Interviewer: What is the target, and where does the binder sit?

Designer: It is a palmitoyl-protein hydrolase from mosquitoes, the family Culicidae. The binder, a nanobody, is modelled on a site made of helices, strands and loops, with both greasy and acidic side chains. All structures and binding effects here are computed estimates, untested by experiment.

Interviewer: The target sequence is: MRLIEKVFHPTGKTHVGTLIFFHGSGDTGNGLTEWIRFLLGRDMEFPHIRVVIPTAPVQPYAPMGGENSNVWFNRKRIEMDCPEIRTSLASIYDTVNEMLVREMAQGVPADKIIVGGFSMGGALALHTAYHLNRDLAGAFAISSFLNTGSIVYDSLDGVSQDERLPSLMMFHGERDTLVPPEWGQTTFDELAKLGVRGQFVPHRSAMHEIKKDQLLQVIKWANELIPEPKEPSPSPSPSPPPATTKKTAPAKRGKL

The starting nanobody is: QVQLVESGGGLVQPGGSLRLSCAASGFLFSVFHMAWFRQAPGKEREGVSWLNPGGDRATYVDSVKDRFTISRHNANNTVYLQMNMLKPEDTAIYYCAAAFDAVAIRRVDDPDYWGQGTQVTVSS

Predicted starting complex, target first:
């Protein structure tokens, strides 16, 4: 299945990497884009990294009483000890794998792809980086958790200590009552025990939300994982077109 | 600074109508889920109605279905609750709430932002 995507092409001459940002339950790619723009005062853009913000399929979501919602996968409850719904995960795995294949077909190797997200979208990013494709550059998750006994943990259990894993950044609001920060901390600690290297960054005043300084840290970290090339190649490269939402807003506001 | 300010509460006879308004500022209203909650005297706060950012998907607790209508006007940063066929059991303080996350807006403790509430009294 091909998702609807908001895309921000590299603002410079080269496409070195890709960052995929998954929204939270009940949101869309447009909604997340607008909130990022509100927080940053500009779109999330890079000279050398393509940014992709897909919209989840509409499906029944049990925590909303079975109401149709834009969600990546279903679950019975928002609880750590609630089992994952394997059939729901399998469906979205195929979609995400196809998305990664399309990015790699553009010449971006897996180790130049970052996945990340907010809430359920951050959980999907962890599944992507630690279950679907462990060659990725990194993953970030904001206010996210993995279920106890997650398939992600099973997938990592057999990994050699010499295998390189995607770098991790996790962020969590300390006032989050929907996804308690302890769930994010436990998730980070379990991943760390399994060999994942990274940071867990609490935010003292945040509830279940994205904060500007978290996005700024994601941007800095993405540039560290996928550095901008030194001098440009003398070969001509086409200028990337502006993103469609960038044409409806002044492009200069969104430069990093 | 984020503000949600409710208005339109008051005293009304059973069977009457009221329209509540909640004016929002300090956040990007158009991307937030909005809700009305209420708290009757001596009771816990409970959800009443919920509305997605686009304003086209409304839900209601069973006790108010067909009597209450939630709506929003994103250009004016305002959410409304039209309350018809009011009953004494609708007497409560009504609170406007906002959350970015669709599930958070459904939980009594999880919305990002709250108003201070407006009193609705349905007196026989």
């Amino acid at each position: 299945m091909r998702l609807i995507e908001k895309v921000f092409h590299p603002t410079g001459k080269t496409h070195v990497g890709t960052l995929i940002f998954f929204h939270g339950s009940g949101d869309t790619g447009n909604g997340l884009t607008e909130w990022i723009r509100f927080l940053l005062g500009r779109d999330m853009e890079f000279p050398h990294i393509r940014v992709v913000i897909p919209t989840a399929p509409v499906q029944p979501y049990a925590p909303m009483g079975g109401e149709n919602s834009n969600v990546w996968f279903n679950r019975k409850r928002i609880e750590m000890d609630c089992p994952e719904i394997r059939t729901s995960l399998a469906s979205i795995y195929d979609t995400v794998n196809e998305m990664l294949v399309r990015e790699m077909a553009q010449g971006v190797p897996a180790d130049k792809i970052i996945v990340g997200g907010f809430s359920m979208g951050g959980a999907l990013a962890l599944h992507t980086a630690y279950h679907l494709n462990r060659d990725l550059a990194g993953a970030f998750a904001i206010s996210s958790f993995l279920n106890t006994g997650s398939i992600v943990y099973d997938s990592l259990d057999g990994v050699s200590q010499d295998e390189r894993l995607p770098s991790l950044m996790m962020f969590h609001g300390e006032r989050d009552t929907l996804v308690p920060p302890e769930w994010g901390q436990t998730t980070f600690d379990e991943l760390a025990k399994l060999g994942v290297r990274g940071q867990f960054v609490p935010h003292r005043s945040a509830m279940h939300e994205i904060k500007k300084d978290q996005l700024l840290q994601v941007i800095k970290w993405a540039n560290e994982l996928i550095p901008e090339p030194k001098e440009p190649s003398p070969s001509p490269s086409p200028s990337p077109p502006p993103a469609t939402t960038k044409k409806t807003a002044p492009a200069k506001r969104g430069k990093l | 600074q984020v503000q949600l300010v409710e208005s339109g509460g008051g005293l009304v006879q059973p069977g009457g109508s009221l329209r509540l308004s909640c004016a929002a500022s300090g956040f990007l209203f158009s991307v937030f889920h909005m809700a009305w909650f209420r708290q009757a005297p001596g009771k816990e706060r409970e959800g009443v109605s919920w509305l997605n950012p686009g304003g086209d998907r409304a839900t209601y607790v069973d006790s108010v279905k067909d009597r209450f209508t939630i709506s929003r006007h994103n250009a004016n940063n305002t959410v409304y609750l039209q309350m018809n066929m009011l009953k004494p059991e609708d007497t409560a303080i009504y609170y406007c709430a906002a959350a970015f996350d669709a599930v958070a807006i459904r939980r009594v403790d999880d919305p990002d932002y709250w108003g201070q509430g407006t009193q609705v009294t349905v007196s026989s």

Numbering is sequential along each chain, not by an antibody scheme. Mutations are always in the binder, and each round builds on and is compared with the running best. The first changes glycine 26 to serine and valine 31 to tyrosine, in CDR1. Is that predicted to be beneficial?

Designer: Gly26 grazes the target's Phe38, and Val31 rests on its Glu34 and Trp35. The pair is predicted to be detrimental, with no reliable pose. Tyrosine may crowd that helix, or the loop may need glycine's flexibility.

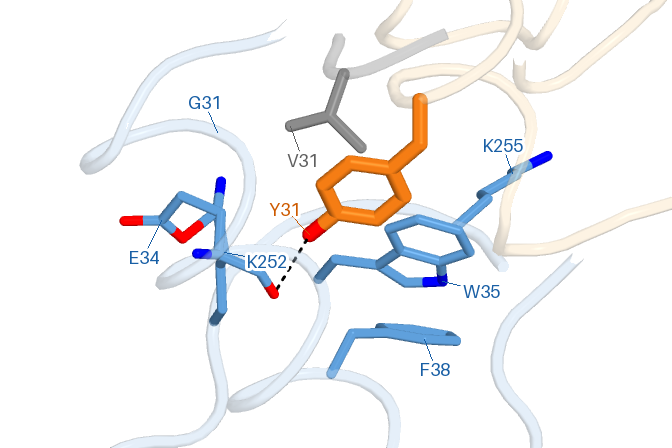
Valine 31 to tyrosine near the target's Glu34, Trp35 and Phe38, with the old side chain gray, the new one orange and target residues blue. Each close-up shows one of several predicted models, with close polar atoms joined by dashes; the description keeps to bonds found in a majority of the models.

Interviewer: Choose a label for arginine 107 to leucine, in CDR3: beneficial, detrimental or neutral.

Designer: Arg107 lies against the target's Leu178. The prediction is detrimental. Leucine might seem a natural partner there, but the variant has no dependable pose, so contacts cannot explain the loss.

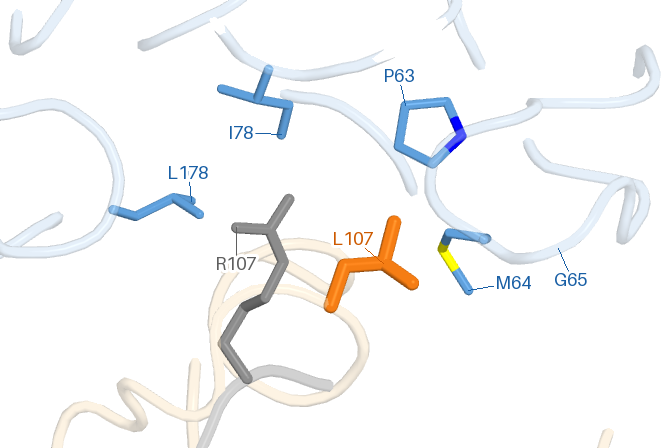
Arginine 107 to leucine, overlaid on the earlier design's pose, near the target's Met64, Ile78 and Leu178.

Interviewer: How does binding shift with leucine 28 to isoleucine and valine 31 to leucine?

Designer: Leu28 touches the target's Glu34 and Phe38, and Val31 its Glu34 and Trp35. Predicted binding shifts downward, and the pose is uncertain. Both stay greasy, so shape may matter along this helix, but neither mutation can be singled out.

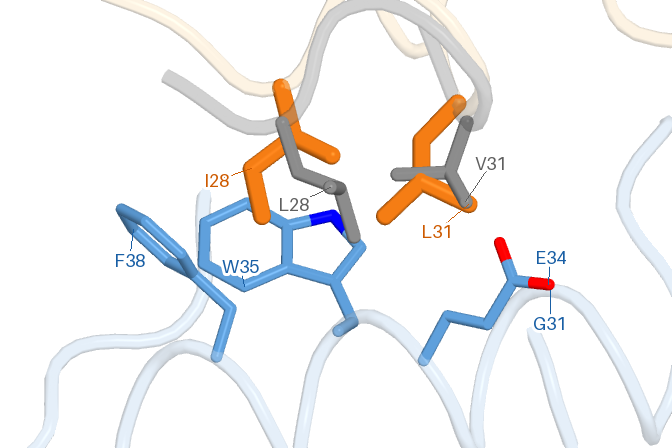
Leucine 28 to isoleucine and valine 31 to leucine beside the target's Glu34, Trp35 and Phe38.

Interviewer: Does histidine 33 to phenylalanine hurt binding?

Designer: His33 hydrogen-bonds to the backbone of the target's Gly26. Replacing it helps greatly in the prediction, giving a new running best. Phe33 packs against Gly26 instead. The binder's Phe27 gains the target's Trp35 and Phe38, and its Ser30 bonds to Glu34, although Phe32, Phe100 and Asp101 each lose an interaction. The nonpolar ring probably seats CDR1 better against the helix.

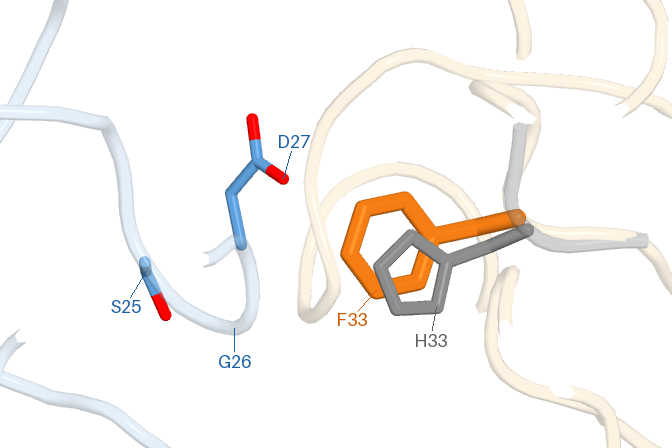
Histidine 33 to phenylalanine beside the target's Ser25, Gly26 and Asp27.

Interviewer: Can aspartate 112 to serine, in CDR3, be regarded as beneficial?

Designer: Asp112 touches the target's Met207 and sits near its Glu209, another negative charge. The mutation is predicted to be beneficial and is carried forward. Ser112 only brushes Met207 and His208, so the gain likely comes from removing repulsion.

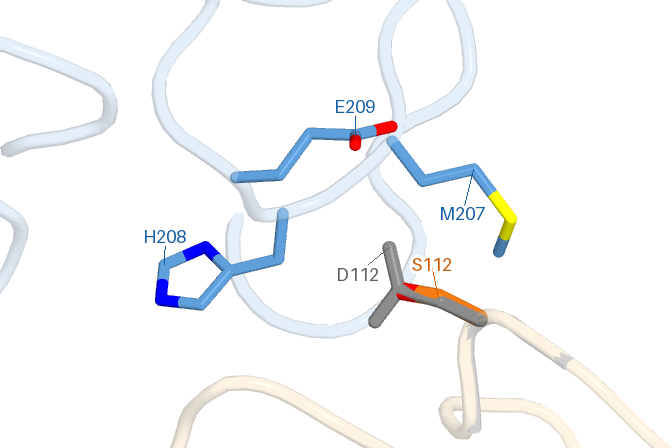
Aspartate 112 to serine beside the target's Met207, His208 and Glu209.

Interviewer: Which label fits phenylalanine 27 to leucine?

Designer: Phe27 now nestles against the target's Trp35, Phe38 and Leu39. Detrimental, the prediction says. Leu27 just skims Phe38, and the binder's Thr59 and Asp110 each lose an interaction. Leucine apparently cannot span this hydrophobic patch as the flat ring does.

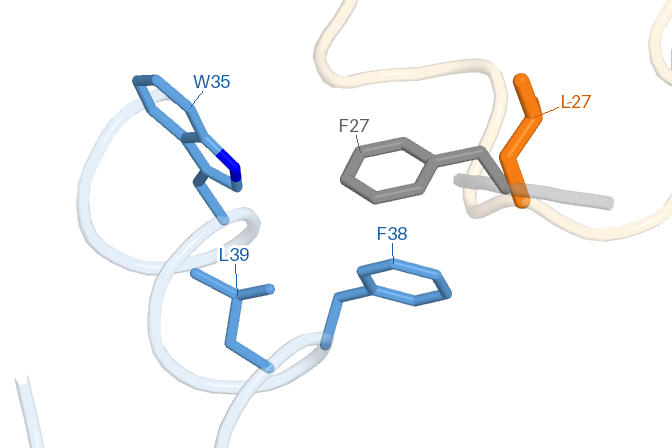
Phenylalanine 27 to leucine near the target's Trp35, Phe38 and Leu39.

Interviewer: Does binding shift with phenylalanine 100 to histidine?

Designer: Phe100, in CDR3, leans on the target's Trp35 and Glu209. Expected binding shifts downward. His100 keeps Trp35, reaches Phe118 and hydrogen-bonds to Asp27, but the binder's Phe27 loses its whole patch. The new polar bond seemingly cannot repay that lost packing.

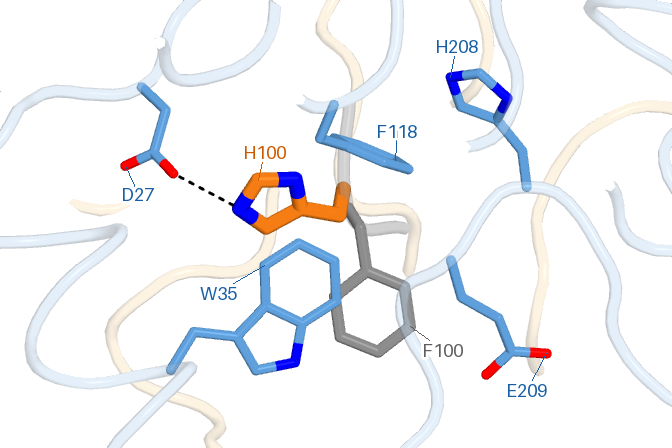
Phenylalanine 100 to histidine among the target's Asp27, Trp35, Phe118 and Glu209.

Interviewer: Do alanine 99 to glycine and serine 112 to asparagine hurt?

Designer: Ala99 has no lasting target contact, and Ser112 brushes the target's Met207 and His208. Predicted binding improves greatly, and both join the running best. Asn112 hydrogen-bonds to the His208 backbone, while the binder's Ala102 loses a backbone bond to Ser25 and its Val103 leaves Tyr61 and Leu178. Gly99 makes no steady contact either, but may let CDR3 resettle. The neutral amide's bond is a plausible gain, though the credit cannot be divided.

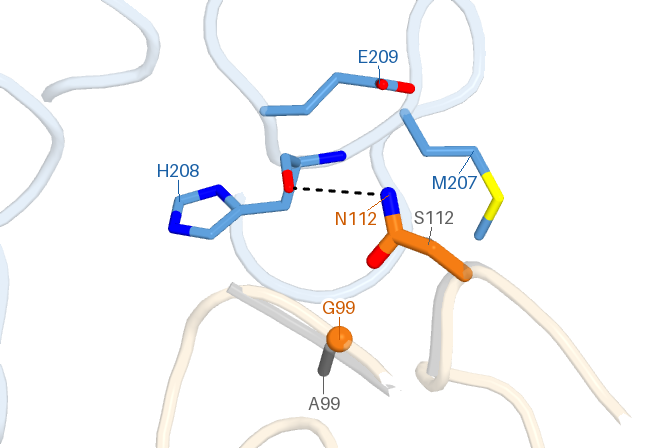
Serine 112 to asparagine and alanine 99 to glycine, with the target's Met207, His208 and Glu209.

Interviewer: Is phenylalanine 100 to isoleucine beneficial?

Designer: Phe100 now touches the target's Trp35, Phe118 and Glu209. The mutation is predicted to be highly detrimental. Ile100 keeps Trp35 and Phe118 and reaches His208, yet the binder's Phe27 again comes off its patch. Greasiness alone seems insufficient; the ring may help hold CDR1 in place.

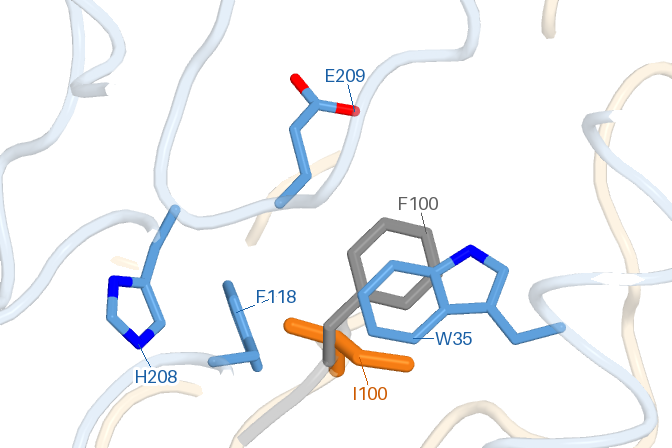
Phenylalanine 100 to isoleucine among the target's Trp35, Phe118, His208 and Glu209.

Interviewer: How would you label arginine 57 to leucine with asparagine 112 to arginine?

Designer: Arg57, in CDR2, touches the target's Val58, and Asn112 bonds to its His208 backbone. Strongly detrimental, by prediction. Leu57 only grazes Asn68 and Ser69. Arg112 trades the backbone bond for a salt bridge with Glu209, but also approaches the target's positive Arg175 and Lys211. Repulsion may offset the bridge, though either mutation could be responsible.

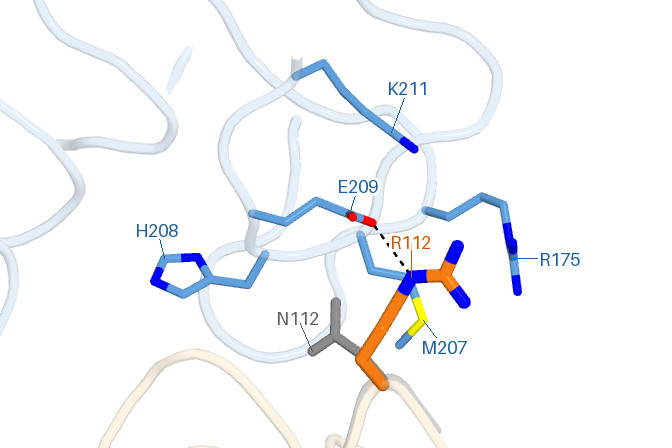
Asparagine 112 to arginine among the target's Arg175, His208, Glu209 and Lys211.

Interviewer: What shift, if any, comes with threonine 59 to asparagine?

Designer: Thr59, in CDR2, rests against the target's Glu67. Predicted binding stays about level, so threonine remains. Asn59 keeps the contact and adds a hydrogen bond, which may merely replace bonds to water.

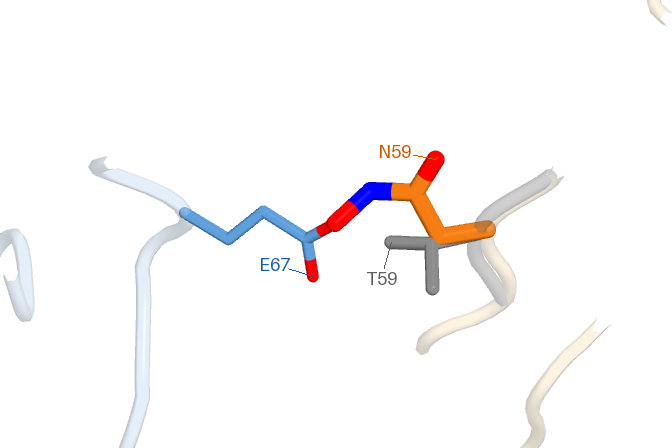
Threonine 59 to asparagine beside the target's Glu67.

Interviewer: Does phenylalanine 27 to lysine, with aspartate 110 to tyrosine, hurt binding?

Designer: Phe27 covers the target's Trp35, Phe38 and Leu39; Asp110 bonds to its Thr177 and touches Leu178. Yes, predicted binding suffers greatly. Lys27 keeps only Phe38, and Tyr110 stays in contact but loses the hydrogen bond. Putting charge on a greasy patch and removing a polar anchor could both contribute.

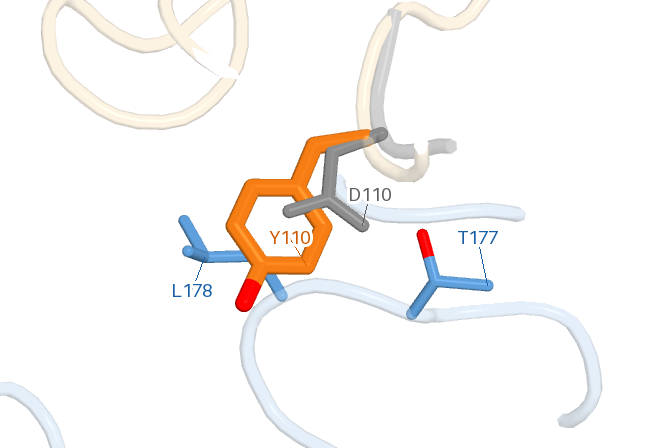
Aspartate 110 to tyrosine beside the target's Thr177 and Leu178.

Interviewer: Would phenylalanine 33 to histidine, restoring the original residue, be beneficial?

Designer: Phe33 lies against the target's Gly26 and Asp27. The reversal is predicted to be detrimental. His33 touches only Gly26, without its earlier hydrogen bond. As before, the larger nonpolar ring appears to cover this loop better.

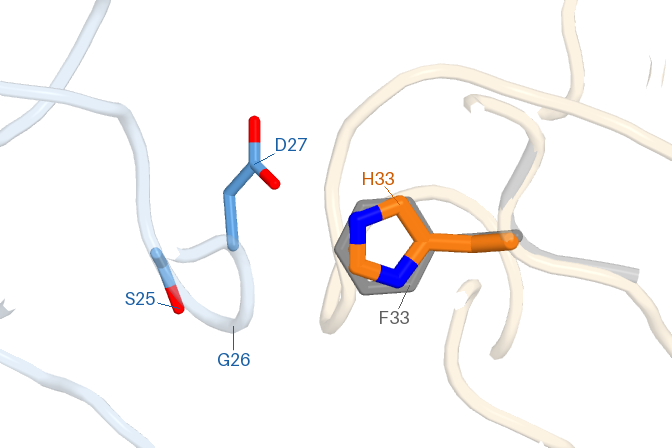
Phenylalanine 33 to histidine beside the target's Ser25, Gly26 and Asp27.

Interviewer: Pick a label for phenylalanine 27 to tryptophan with aspartate 101 to threonine.

Designer: Phe27 has its hydrophobic patch, and Asp101 touches the target's Leu178 and His208. The computed effect is severely detrimental. Trp27 retains only Phe38, and Thr101 meets Phe118 instead. CDR3 rearranges: Ala102 and Val103 regain earlier contacts, but Val103 leaves the target's Pro63, Ala104 its Leu178, and Asp110 stops packing against Thr177. Either an oversized ring or the shifted loop might account for it.

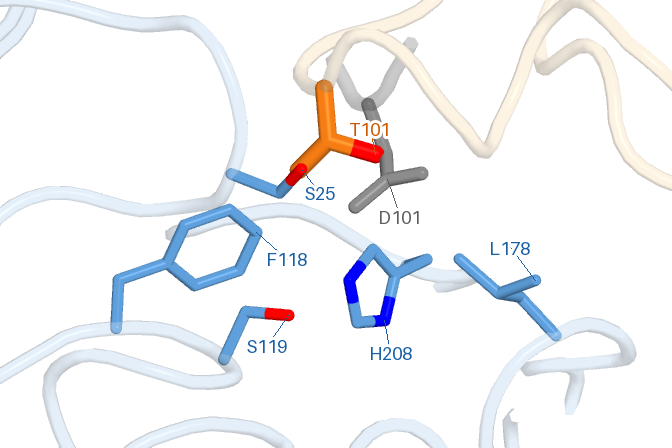
Aspartate 101 to threonine near the target's Ser25, Phe118, Leu178 and His208.

Interviewer: How does binding shift with aspartate 101 to serine alone?

Designer: Asp101 sits against the target's Leu178 and His208, and predicted binding falls sharply without it. Ser101 makes only glancing contact with those and Ser25, and the same CDR3 rearrangement appears. That suggests aspartate holds the loop in position, and that threonine could explain the previous loss without tryptophan.

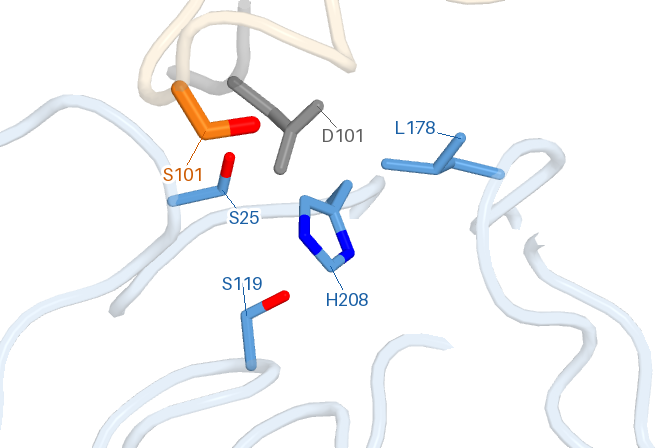
Aspartate 101 to serine near the target's Ser25, Ser119, Leu178 and His208.

Interviewer: Does phenylalanine 100 to tryptophan hurt?

Designer: Phe100 contacts the target's Trp35, Phe118 and Glu209. Yes, modelled binding drops a great deal. Trp100 loses Phe118, the binder's Phe27 and Val31 both leave Trp35, and Phe27 also loses Leu39. A larger ring, like the polar and branched replacements, seems to disturb CDR1's packing.

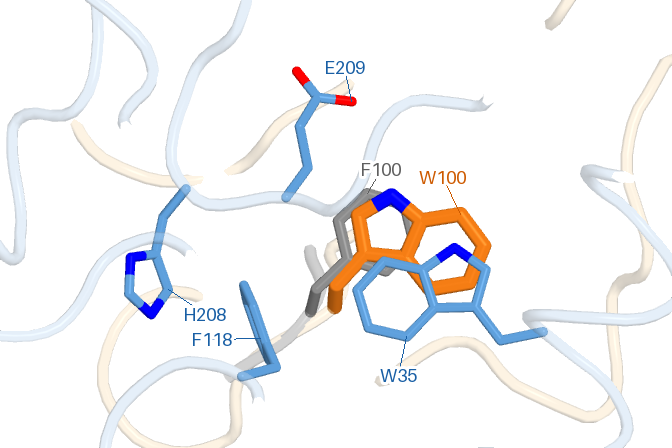
Phenylalanine 100 to tryptophan among the target's Trp35, Phe118, His208 and Glu209.

Interviewer: Which design comes out best overall?

Designer: The one carrying histidine 33 to phenylalanine, alanine 99 to glycine and, by way of serine, aspartate 112 to asparagine. It is predicted to bind far better than the start, with a confidently modelled interface.

Its sequence is: QVQLVESGGGLVQPGGSLRLSCAASGFLFSVFFMAWFRQAPGKEREGVSWLNPGGDRATYVDSVKDRFTISRHNANNTVYLQMNMLKPEDTAIYYCAAGFDAVAIRRVDDPNYWGQGTQVTVSS

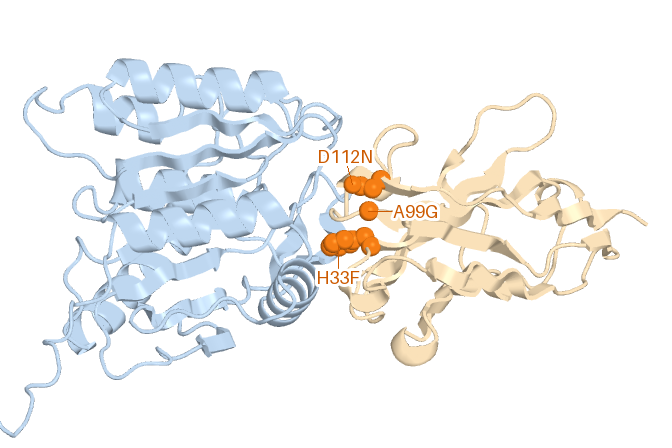
The final complex, with the target pale blue, the binder pale orange and side chains that differ from the start as orange spheres.

Interviewer: So what does this target want from a binder?

Designer: The predictions favor closely fitted nonpolar groups around the target's Trp35 helix: phenylalanine at binder positions 27 and 100, with Leu28 and Val31 alongside. They also favor Phe33 over the target's Gly26 and Asp27.

In CDR3, they favor keeping Asp101 against the target's His208, Arg107 against Leu178 and, less certainly, Asp110 bonded to Thr177. Val103 supplies greasy contact with the target's Pro63, Met64 and Ile78, though it is never varied. Position 112 does best with neutral asparagine bonding to the His208 backbone, accompanied by Gly99, while 59 accepts threonine or asparagine.

They argue against negative charge beside the target's Glu209, small hydroxyl residues at binder position 101, and reshaping the rings at 27 and 100. A new hydrogen bond or salt bridge is no guarantee of better predicted binding, especially if neighboring packing is lost.